A nanobody against an acyl carrier protein phosphodiesterase

The binder covers a largely helical surface of an acyl carrier protein phosphodiesterase from Cytophagales. It lies along a helix near the C-terminus and reaches across to a stretch near the N-terminus. All structures and binding outcomes here are computed predictions, and none has been measured.

Target sequence: MNLLAHAWLSDRNDAWLIGNFIGDFIKGDPAHPRHGLLPAEVNGVRIHRAIDSFTDTHPDVAAVRELLHPRCHKYAGVAVDVFFDHFLATQFREVTGDDLTEFTTWFYHSLRTHADRLPTGAARMAHYLMEQDWVRSYQTTQGIDRALSGLARRTQYPSGLDTAVEDLIAHYDQINTHFHRFWPQLVAHIALTISIQP

Starting nanobody: QVQLQESGGGLVQAGGSLRLSCAASGTSISTYTVGWYRQAPGKERELVAGITPEGFTVYADSVKGRFTISRDNAKNTVYLQMNSLKPEDTAVYYCAVLNPTFRGVRLKWDYWGQGTQVTVSS

This is the structural model for those sequences.
Amino acid sequence: MNLLAHAWLSDRNDAWLIGNFIGDFIKGDPAHPRHGLLPAEVNGVRIHRAIDSFTDTHPDVAAVRELLHPRCHKYAGVAVDVFFDHFLATQFREVTGDDLTEFTTWFYHSLRTHADRLPTGAARMAHYLMEQDWVRSYQTTQGIDRALSGLARRTQYPSGLDTAVEDLIAHYDQINTHFHRFWPQLVAHIALTISIQP
Amino acid sequence: QVQLQESGGGLVQAGGSLRLSCAASGTSISTYTVGWYRQAPGKERELVAGITPEGFTVYADSVKGRFTISRDNAKNTVYLQMNSLKPEDTAVYYCAVLNPTFRGVRLKWDYWGQGTQVTVSS
Repeated sequence: MNLLAHAWLSDRNDAWLIGNFIGDFIKGDPAHPRHGLLPAEVNGVRIHRAIDSFTDTHPDVAAVRELLHPRCHKYAGVAVDVFFDHFLATQFREVTGDDLTEFTTWFYHSLRTHADRLPTGAARMAHYLMEQDWVRSYQTTQGIDRALSGLARRTQYPSGLDTAVEDLIAHYDQINTHFHRFWPQLVAHIALTISIQP
Repeated sequence: QVQLQESGGGLVQAGGSLRLSCAASGTSISTYTVGWYRQAPGKERELVAGITPEGFTVYADSVKGRFTISRDNAKNTVYLQMNSLKPEDTAVYYCAVLNPTFRGVRLKWDYWGQGTQVTVSS
């Protein structure tokens, strides 16, 4: 899953959101003193890793990766993550019970309020995310195309991500069906992960 | 409407075993995530074990290796097998379900059973 799903699955906890947002910048044990994380931020990193681990091993995600493999090869997983944030954004109230605008307002406010907790790379990403309103742009296939094209420019080798929106359009209903099977299972998995934590 | 009934509690000596049952009615349990919580006197409720419809399980560190959660969809029941019981396991044990159709601002457990007492004597 990508930025929108990770943010929502932080359960409106600011410190969990920060830990989740920076998760890719944290290597090894998130509780190690060298990272300087608060206990709640450590939990956020663990939530981030649980989301990615569940997503990467899920049969519905694997089925969509198979659809994208001819175009994206090893980058198919990146494309699936962005595609599922599209279906999350367009159906946000149906699948979360939240309003996307109200949620995005909280999400951006939390990032601004806690900007001093963000390492340099994450702070730069937060700046562009909020200035360009990436989360709301996920509601359109044009916004998804821009997001994937941006990711394609950062790969060293041709990734197919710059044209991957063609697969989204061609298989739109099929990919959405996989999202609707996947999403409730992810929510349940993360709800258990959050609930078991002290 | 989901209704949950726990059974299988009682008095047991330390080192003993019990199996708790959570029988559901009013719906099929097969689509729910189920958790076992416990509450000891003067303490907050804690989740000790959980299971998703697809069979993913979690355990609290305090019970890991001693407790096993399982489901039997044909009997519409979830079990908690408790082995090597200790006096600190003494509590009221509750089953609870997470609604698979999720709505609201926060992740919530929607339905709770009445609880069953487990008492472990030394």

Numbering is sequential along each chain, without an antibody scheme. Initially, binder Thr33, Val58 and Trp109 rest on target Leu192, while framework Leu47 meets target Ser195 and Ile196. In the binder's CDR3 loop, Arg106 forms a salt bridge with target Asp11. Every swap is made in the binder, and each design is compared with the working design, the best so far.

1. Isoleucine in place of Thr33 (CDR1), with proline in place of Phe102 (CDR3), is predicted to be beneficial. Isoleucine keeps the contact with target Leu192 and adds Ala188, plausibly suiting these nonpolar neighbours better than a hydroxyl. Phe102 only brushed target Thr96 and Gly97, and proline has no lasting partner. Nearby, binder Phe56 shifts from target His189 to Phe54. Neither swap can be credited alone, and both enter the working design.

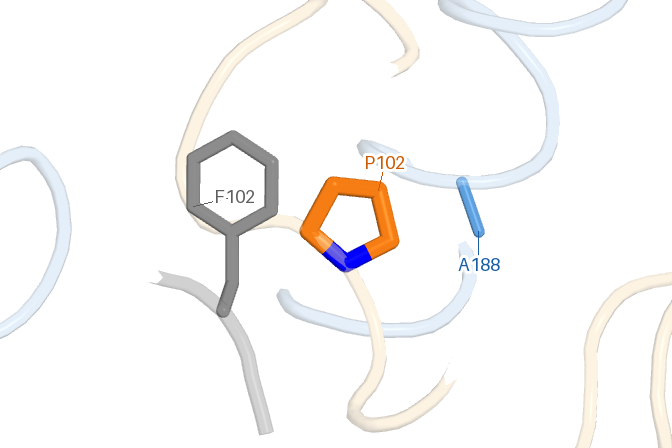
Proline in place of Phe102 with target Ala188, the old binder overlaid on the new pose; old side chains are gray, new ones orange and target residues blue. The close-ups each come from a single predicted structure, whose polar contacts are dashed; the description keeps to bonds found in a majority of the models.

2. Methionine in place of Thr57 (CDR2) and alanine in place of Gly104 (CDR3) are predicted to be neutral together. Position 57 still skims target His189, and position 104 skims Trp8 and Val187. CDR3 contacts rearrange, including a new backbone hydrogen bond from binder Pro102 to target Trp183, without net benefit. Neither swap is kept.

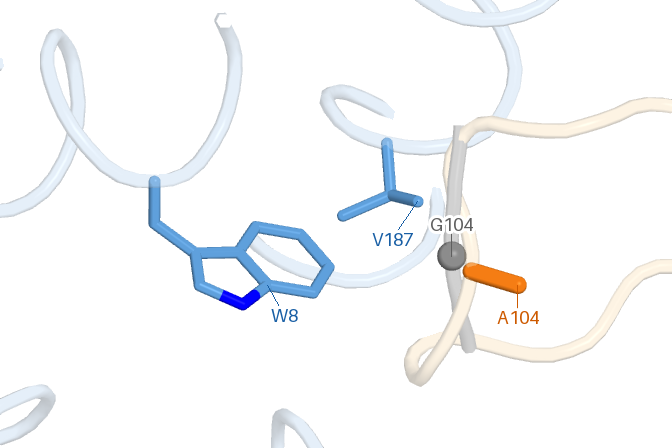
Alanine in place of Gly104, with target Trp8 and Val187.

3. With isoleucine in place of Phe56 (CDR2) and tryptophan in place of Thr101 (CDR3), predicted affinity decreases. Isoleucine holds target Phe54 but loses His58, perhaps for want of a flat ring. Tryptophan reaches target Val95, Trp183 and Pro184, where threonine had no steady partner, yet this added packing does not rescue the pair.

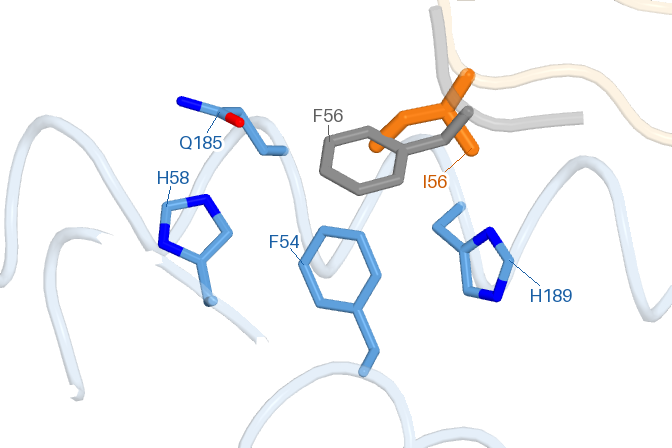
Isoleucine in place of Phe56, with target Phe54, His58, Gln185 and His189.

4. Alanine in place of Val105 and glycine in place of Leu107, both in CDR3, are expected to reduce affinity greatly. Valine lay against target Leu9, Asp11, Ala191 and Ile194, and alanine retains only Ala191. Glycine gives up leucine's hold on Ala191, Leu192 and Ser195. Stripping hydrophobic bulk from the helix face is the likely cost.

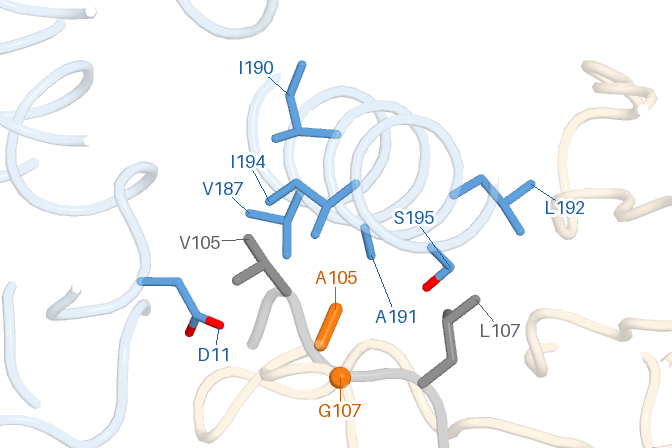
Alanine in place of Val105 and glycine in place of Leu107, with target Asp11, Ala191, Leu192, Ile194 and Ser195.

5. A design with isoleucine in place of Glu54 and tryptophan in place of Phe56, both in CDR2, is expected to be a weaker binder. Isoleucine still meets target Gln185, but offers its amide no polar partner. Tryptophan keeps target Phe54 while trading His58 for Thr57, so the larger ring may fit less well.

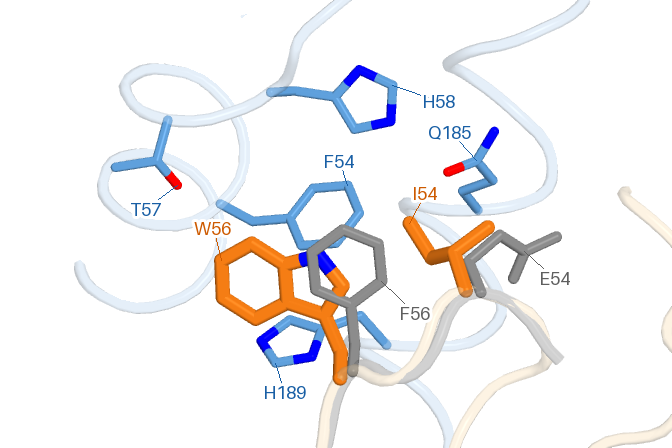
Isoleucine in place of Glu54 and tryptophan in place of Phe56, with target Phe54, Thr57, His58, Gln185 and His189.

6. Alanine in place of Ile33 (CDR1), with proline in place of Gly50 (CDR2), is predicted to be strongly deleterious. No reliable binding mode emerges, so explanations are tentative. Alanine may be too short to cover target Ala188 and Leu192, and proline could distort the strand where glycine just grazed Leu192.

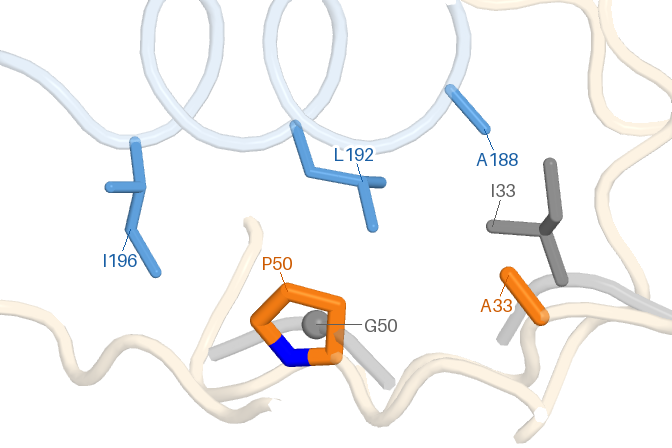
Alanine in place of Ile33 and proline in place of Gly50, with target Ala188, Leu192 and Ile196.

7. With tyrosine in place of Phe56 (CDR2) and tyrosine in place of Arg103 (CDR3), predicted affinity increases. Tyr56 preserves the ring contacts with target Phe54 and His58. Whereas arginine only grazed target Trp8, Thr96 and Gly97, Tyr103 settles against Val95, Thr96 and Gly97. This broader packing may help, though the swaps are not tested separately. Both join the working design.

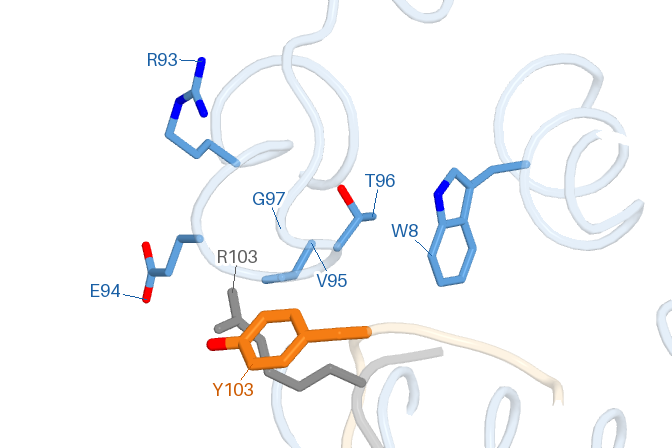
Tyrosine in place of Arg103, with target Trp8, Val95, Thr96 and Gly97.

8. Tyrosine in place of Gly50 and serine in place of Tyr56, both in CDR2, are expected to give a much weaker binder. The complex cannot be modelled with confidence. A ring at position 50 may crowd target Leu192, while serine removes the aromatic surface that met target Phe54 and His58.

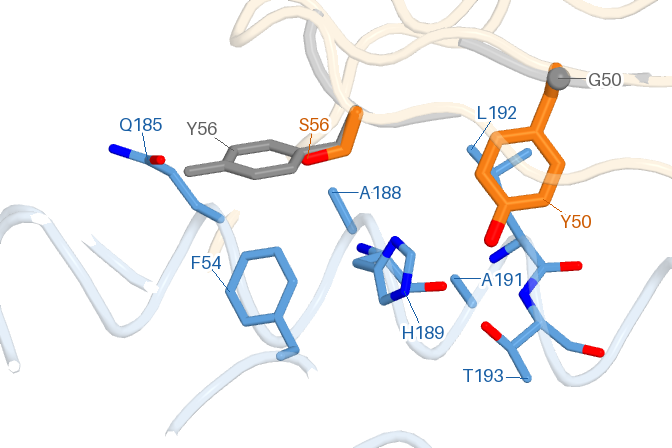
Tyrosine in place of Gly50 and serine in place of Tyr56, overlaid on the earlier pose, with target Phe54, His189 and Leu192.

9. Tyrosine in place of Gly50 (CDR2), now with proline in place of Thr101 (CDR3), is predicted to be highly deleterious. Placement is again uncertain, even with Tyr56 intact, which adds to the suspicion that position 50 has little room. Threonine merely brushed target Val187, but proline could also bend CDR3 unfavourably.

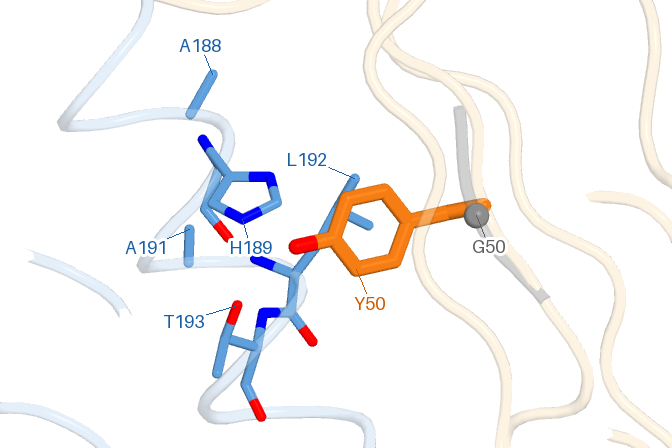
Tyrosine in place of Gly50, overlaid on the earlier pose, with target Ala188, Ala191 and Leu192.

10. With isoleucine in place of Thr101 and histidine in place of Arg106, both in CDR3, predicted affinity decreases sharply. No dependable pose results. Histidine is shorter than arginine and mostly uncharged, so it is unlikely to preserve the salt bridge with target Asp11. Losing threonine's hydroxyl might separately unsettle the loop.

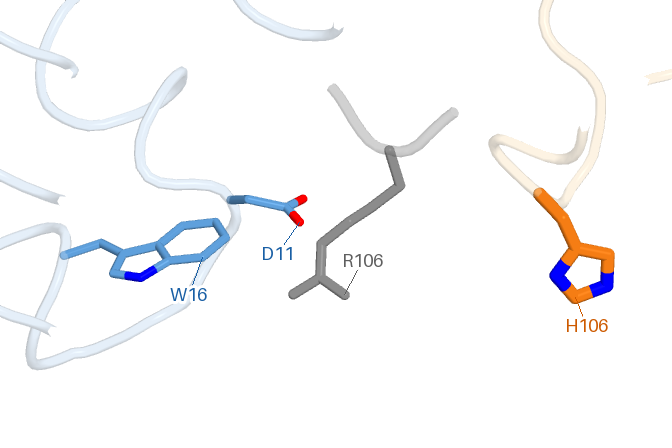
Histidine in place of Arg106, overlaid on the earlier pose, with target Asp11 and Trp16.

11. Phenylalanine in place of Tyr59 (CDR2) and leucine in place of Gly104 (CDR3) are expected to reduce affinity severely. The binder finds no convincing position. Leucine may be too bulky beside target Trp8 and Val187, where alanine was tolerated. Tyr59 only skimmed target Ile196, which says little about the role of its hydroxyl.

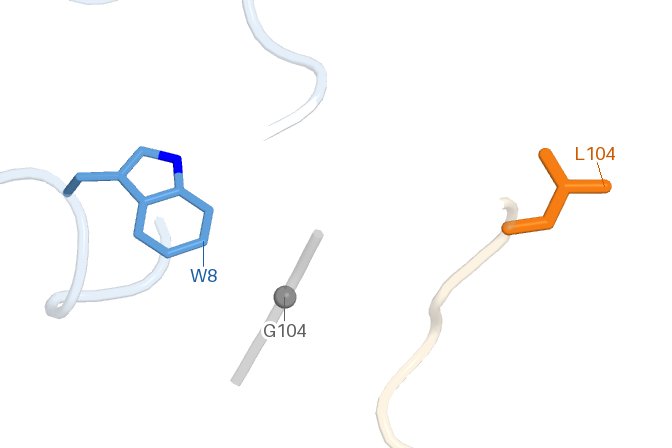
Leucine in place of Gly104, overlaid on the earlier pose, with target Trp8.

12. Proline in place of Val58 (CDR2), with lysine in place of Tyr103 (CDR3), is predicted to be strongly deleterious. Proline still meets target Leu192 and Ile196, but binder Thr52, Tyr56 and Ala60 lose target Ala188, Phe54 and Ile196, respectively, suggesting a displaced CDR2. Tyr56 instead touches target His189 and hydrogen-bonds to Thr193. Lysine only grazes the patch that Tyr103 covered.

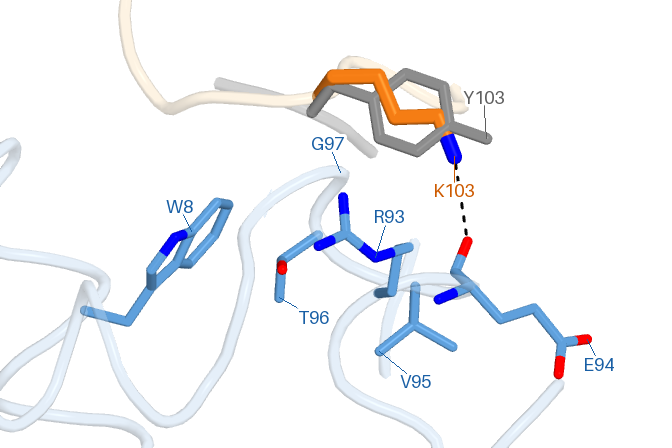
Lysine in place of Tyr103, with target Trp8, Val95, Thr96 and Gly97.

13. Valine in place of Leu98 and asparagine in place of Lys108, both in CDR3, are expected to enhance affinity. Neither position steadily touches the target before or after, and binder Leu107 loses target Ser195. The contacts do not explain the gain, though an effect on loop shape is possible. Both swaps pass into the working design.

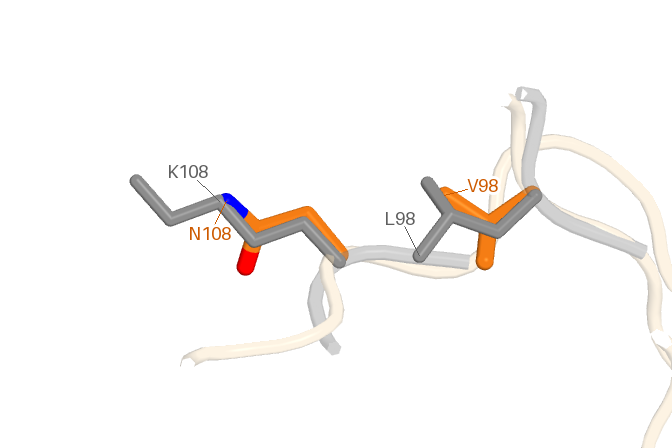
Valine in place of Leu98 and asparagine in place of Lys108, with no target residue near enough to draw.

14. With aspartate in place of Ser28 (CDR1) and asparagine in place of Thr101 (CDR3), predicted affinity decreases steeply. The pose becomes unreliable, although serine had no lasting target contact and threonine only brushed target Val187. Every design replacing Thr101 has fared worse, hinting at a structural role, but each carries another swap.

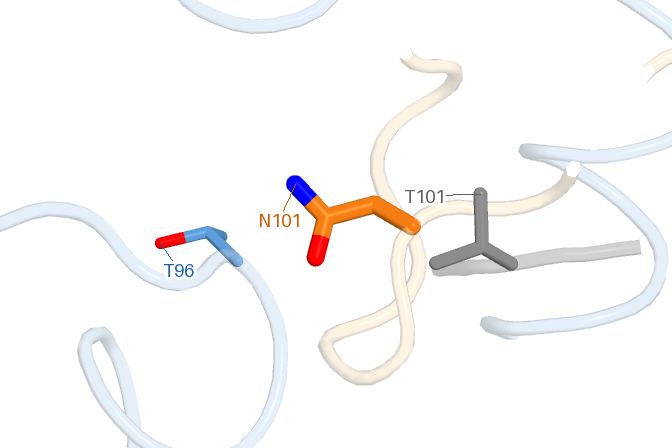
Asparagine in place of Thr101, with target Thr96.

15. Valine in place of Tyr59 (CDR2) and asparagine in place of Leu107 (CDR3) are expected to make a far weaker binder. No trustworthy complex is obtained. A polar amide is a poor substitute for leucine against target Ala191 and Leu192, consistent with design 4. Removing Tyr59 from beside target Ile196 may also contribute.

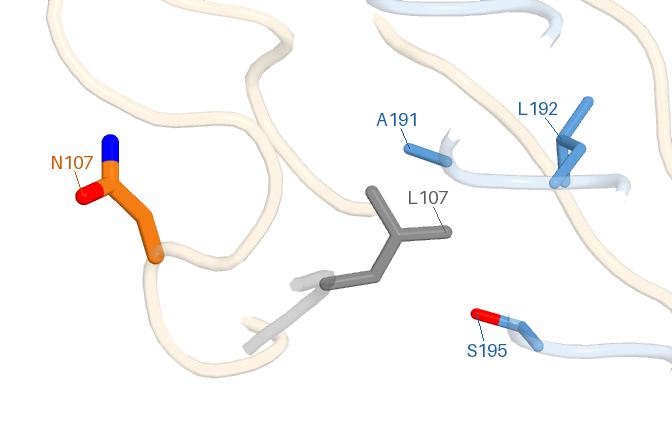
Asparagine in place of Leu107, overlaid on the earlier pose, with target Ala191, Leu192 and Ser195.

16. Glycine in place of Tyr103, with serine in place of Gly104, both in CDR3, is predicted to be neutral. Packing on target Val95, Thr96 and Gly97 gives way to glancing contacts, while position 104 still skims Trp8 and Val187. Binder Val105 moves from target Ala191 to Trp8. The ring at 103 thus seems dispensable in this pairing, tempering the reading of design 7. Neither swap is kept.

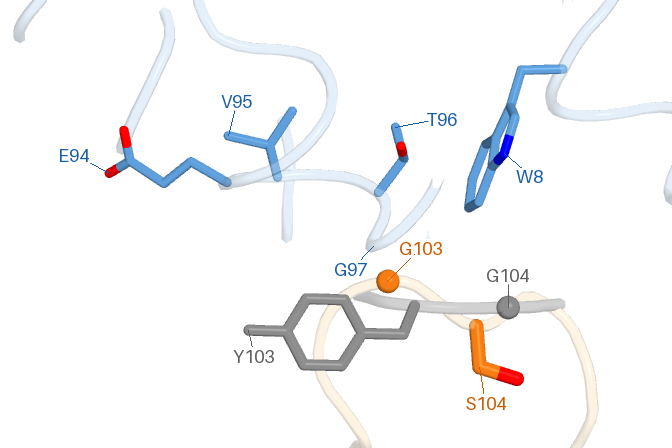
Glycine in place of Tyr103 and serine in place of Gly104, with target Trp8, Val95, Thr96 and Gly97.

The best overall is design 13, which carries Ile33, Tyr56, Val98, Pro102, Tyr103 and Asn108. Its interface is confidently modelled, and it is expected to be a much stronger binder than the starting nanobody.

Final nanobody: QVQLQESGGGLVQAGGSLRLSCAASGTSISTYIVGWYRQAPGKERELVAGITPEGYTVYADSVKGRFTISRDNAKNTVYLQMNSLKPEDTAVYYCAVVNPTPYGVRLNWDYWGQGTQVTVSS

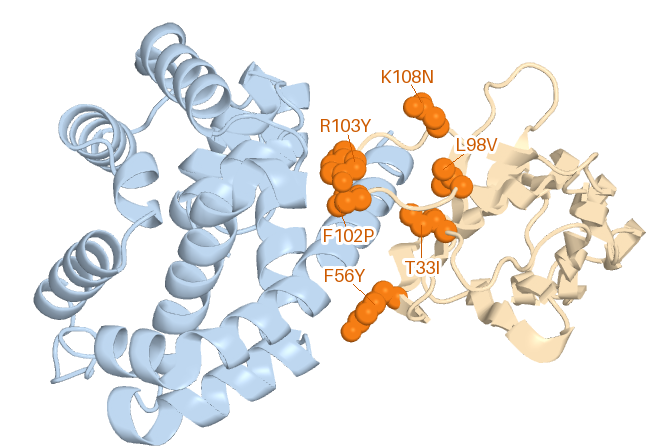
The final complex, with the target pale blue, the binder pale orange and side chains that differ from the start as orange spheres.

The predictions favor hydrophobic cover for the target helix from Ala188 to Ile196, supplied by binder Ile33, Leu47, Val58, Val105 and Leu107. Around that core, they favor a tyrosine or phenylalanine at binder position 56 against target Phe54, and Arg106 paired with target Asp11. Tyrosine at 103 suits target Val95 to Gly97 but appears optional.

They also favor keeping binder Gly50, a small residue at 104, and Thr101 and Tyr59, although these barely engage the target. The swaps to avoid are those that shrink the hydrophobic core or make it polar, remove the charge at 106, add bulk at 50 or 104, or put proline at 50 or 58. Because every swap comes paired with another, each single-position preference remains an inference.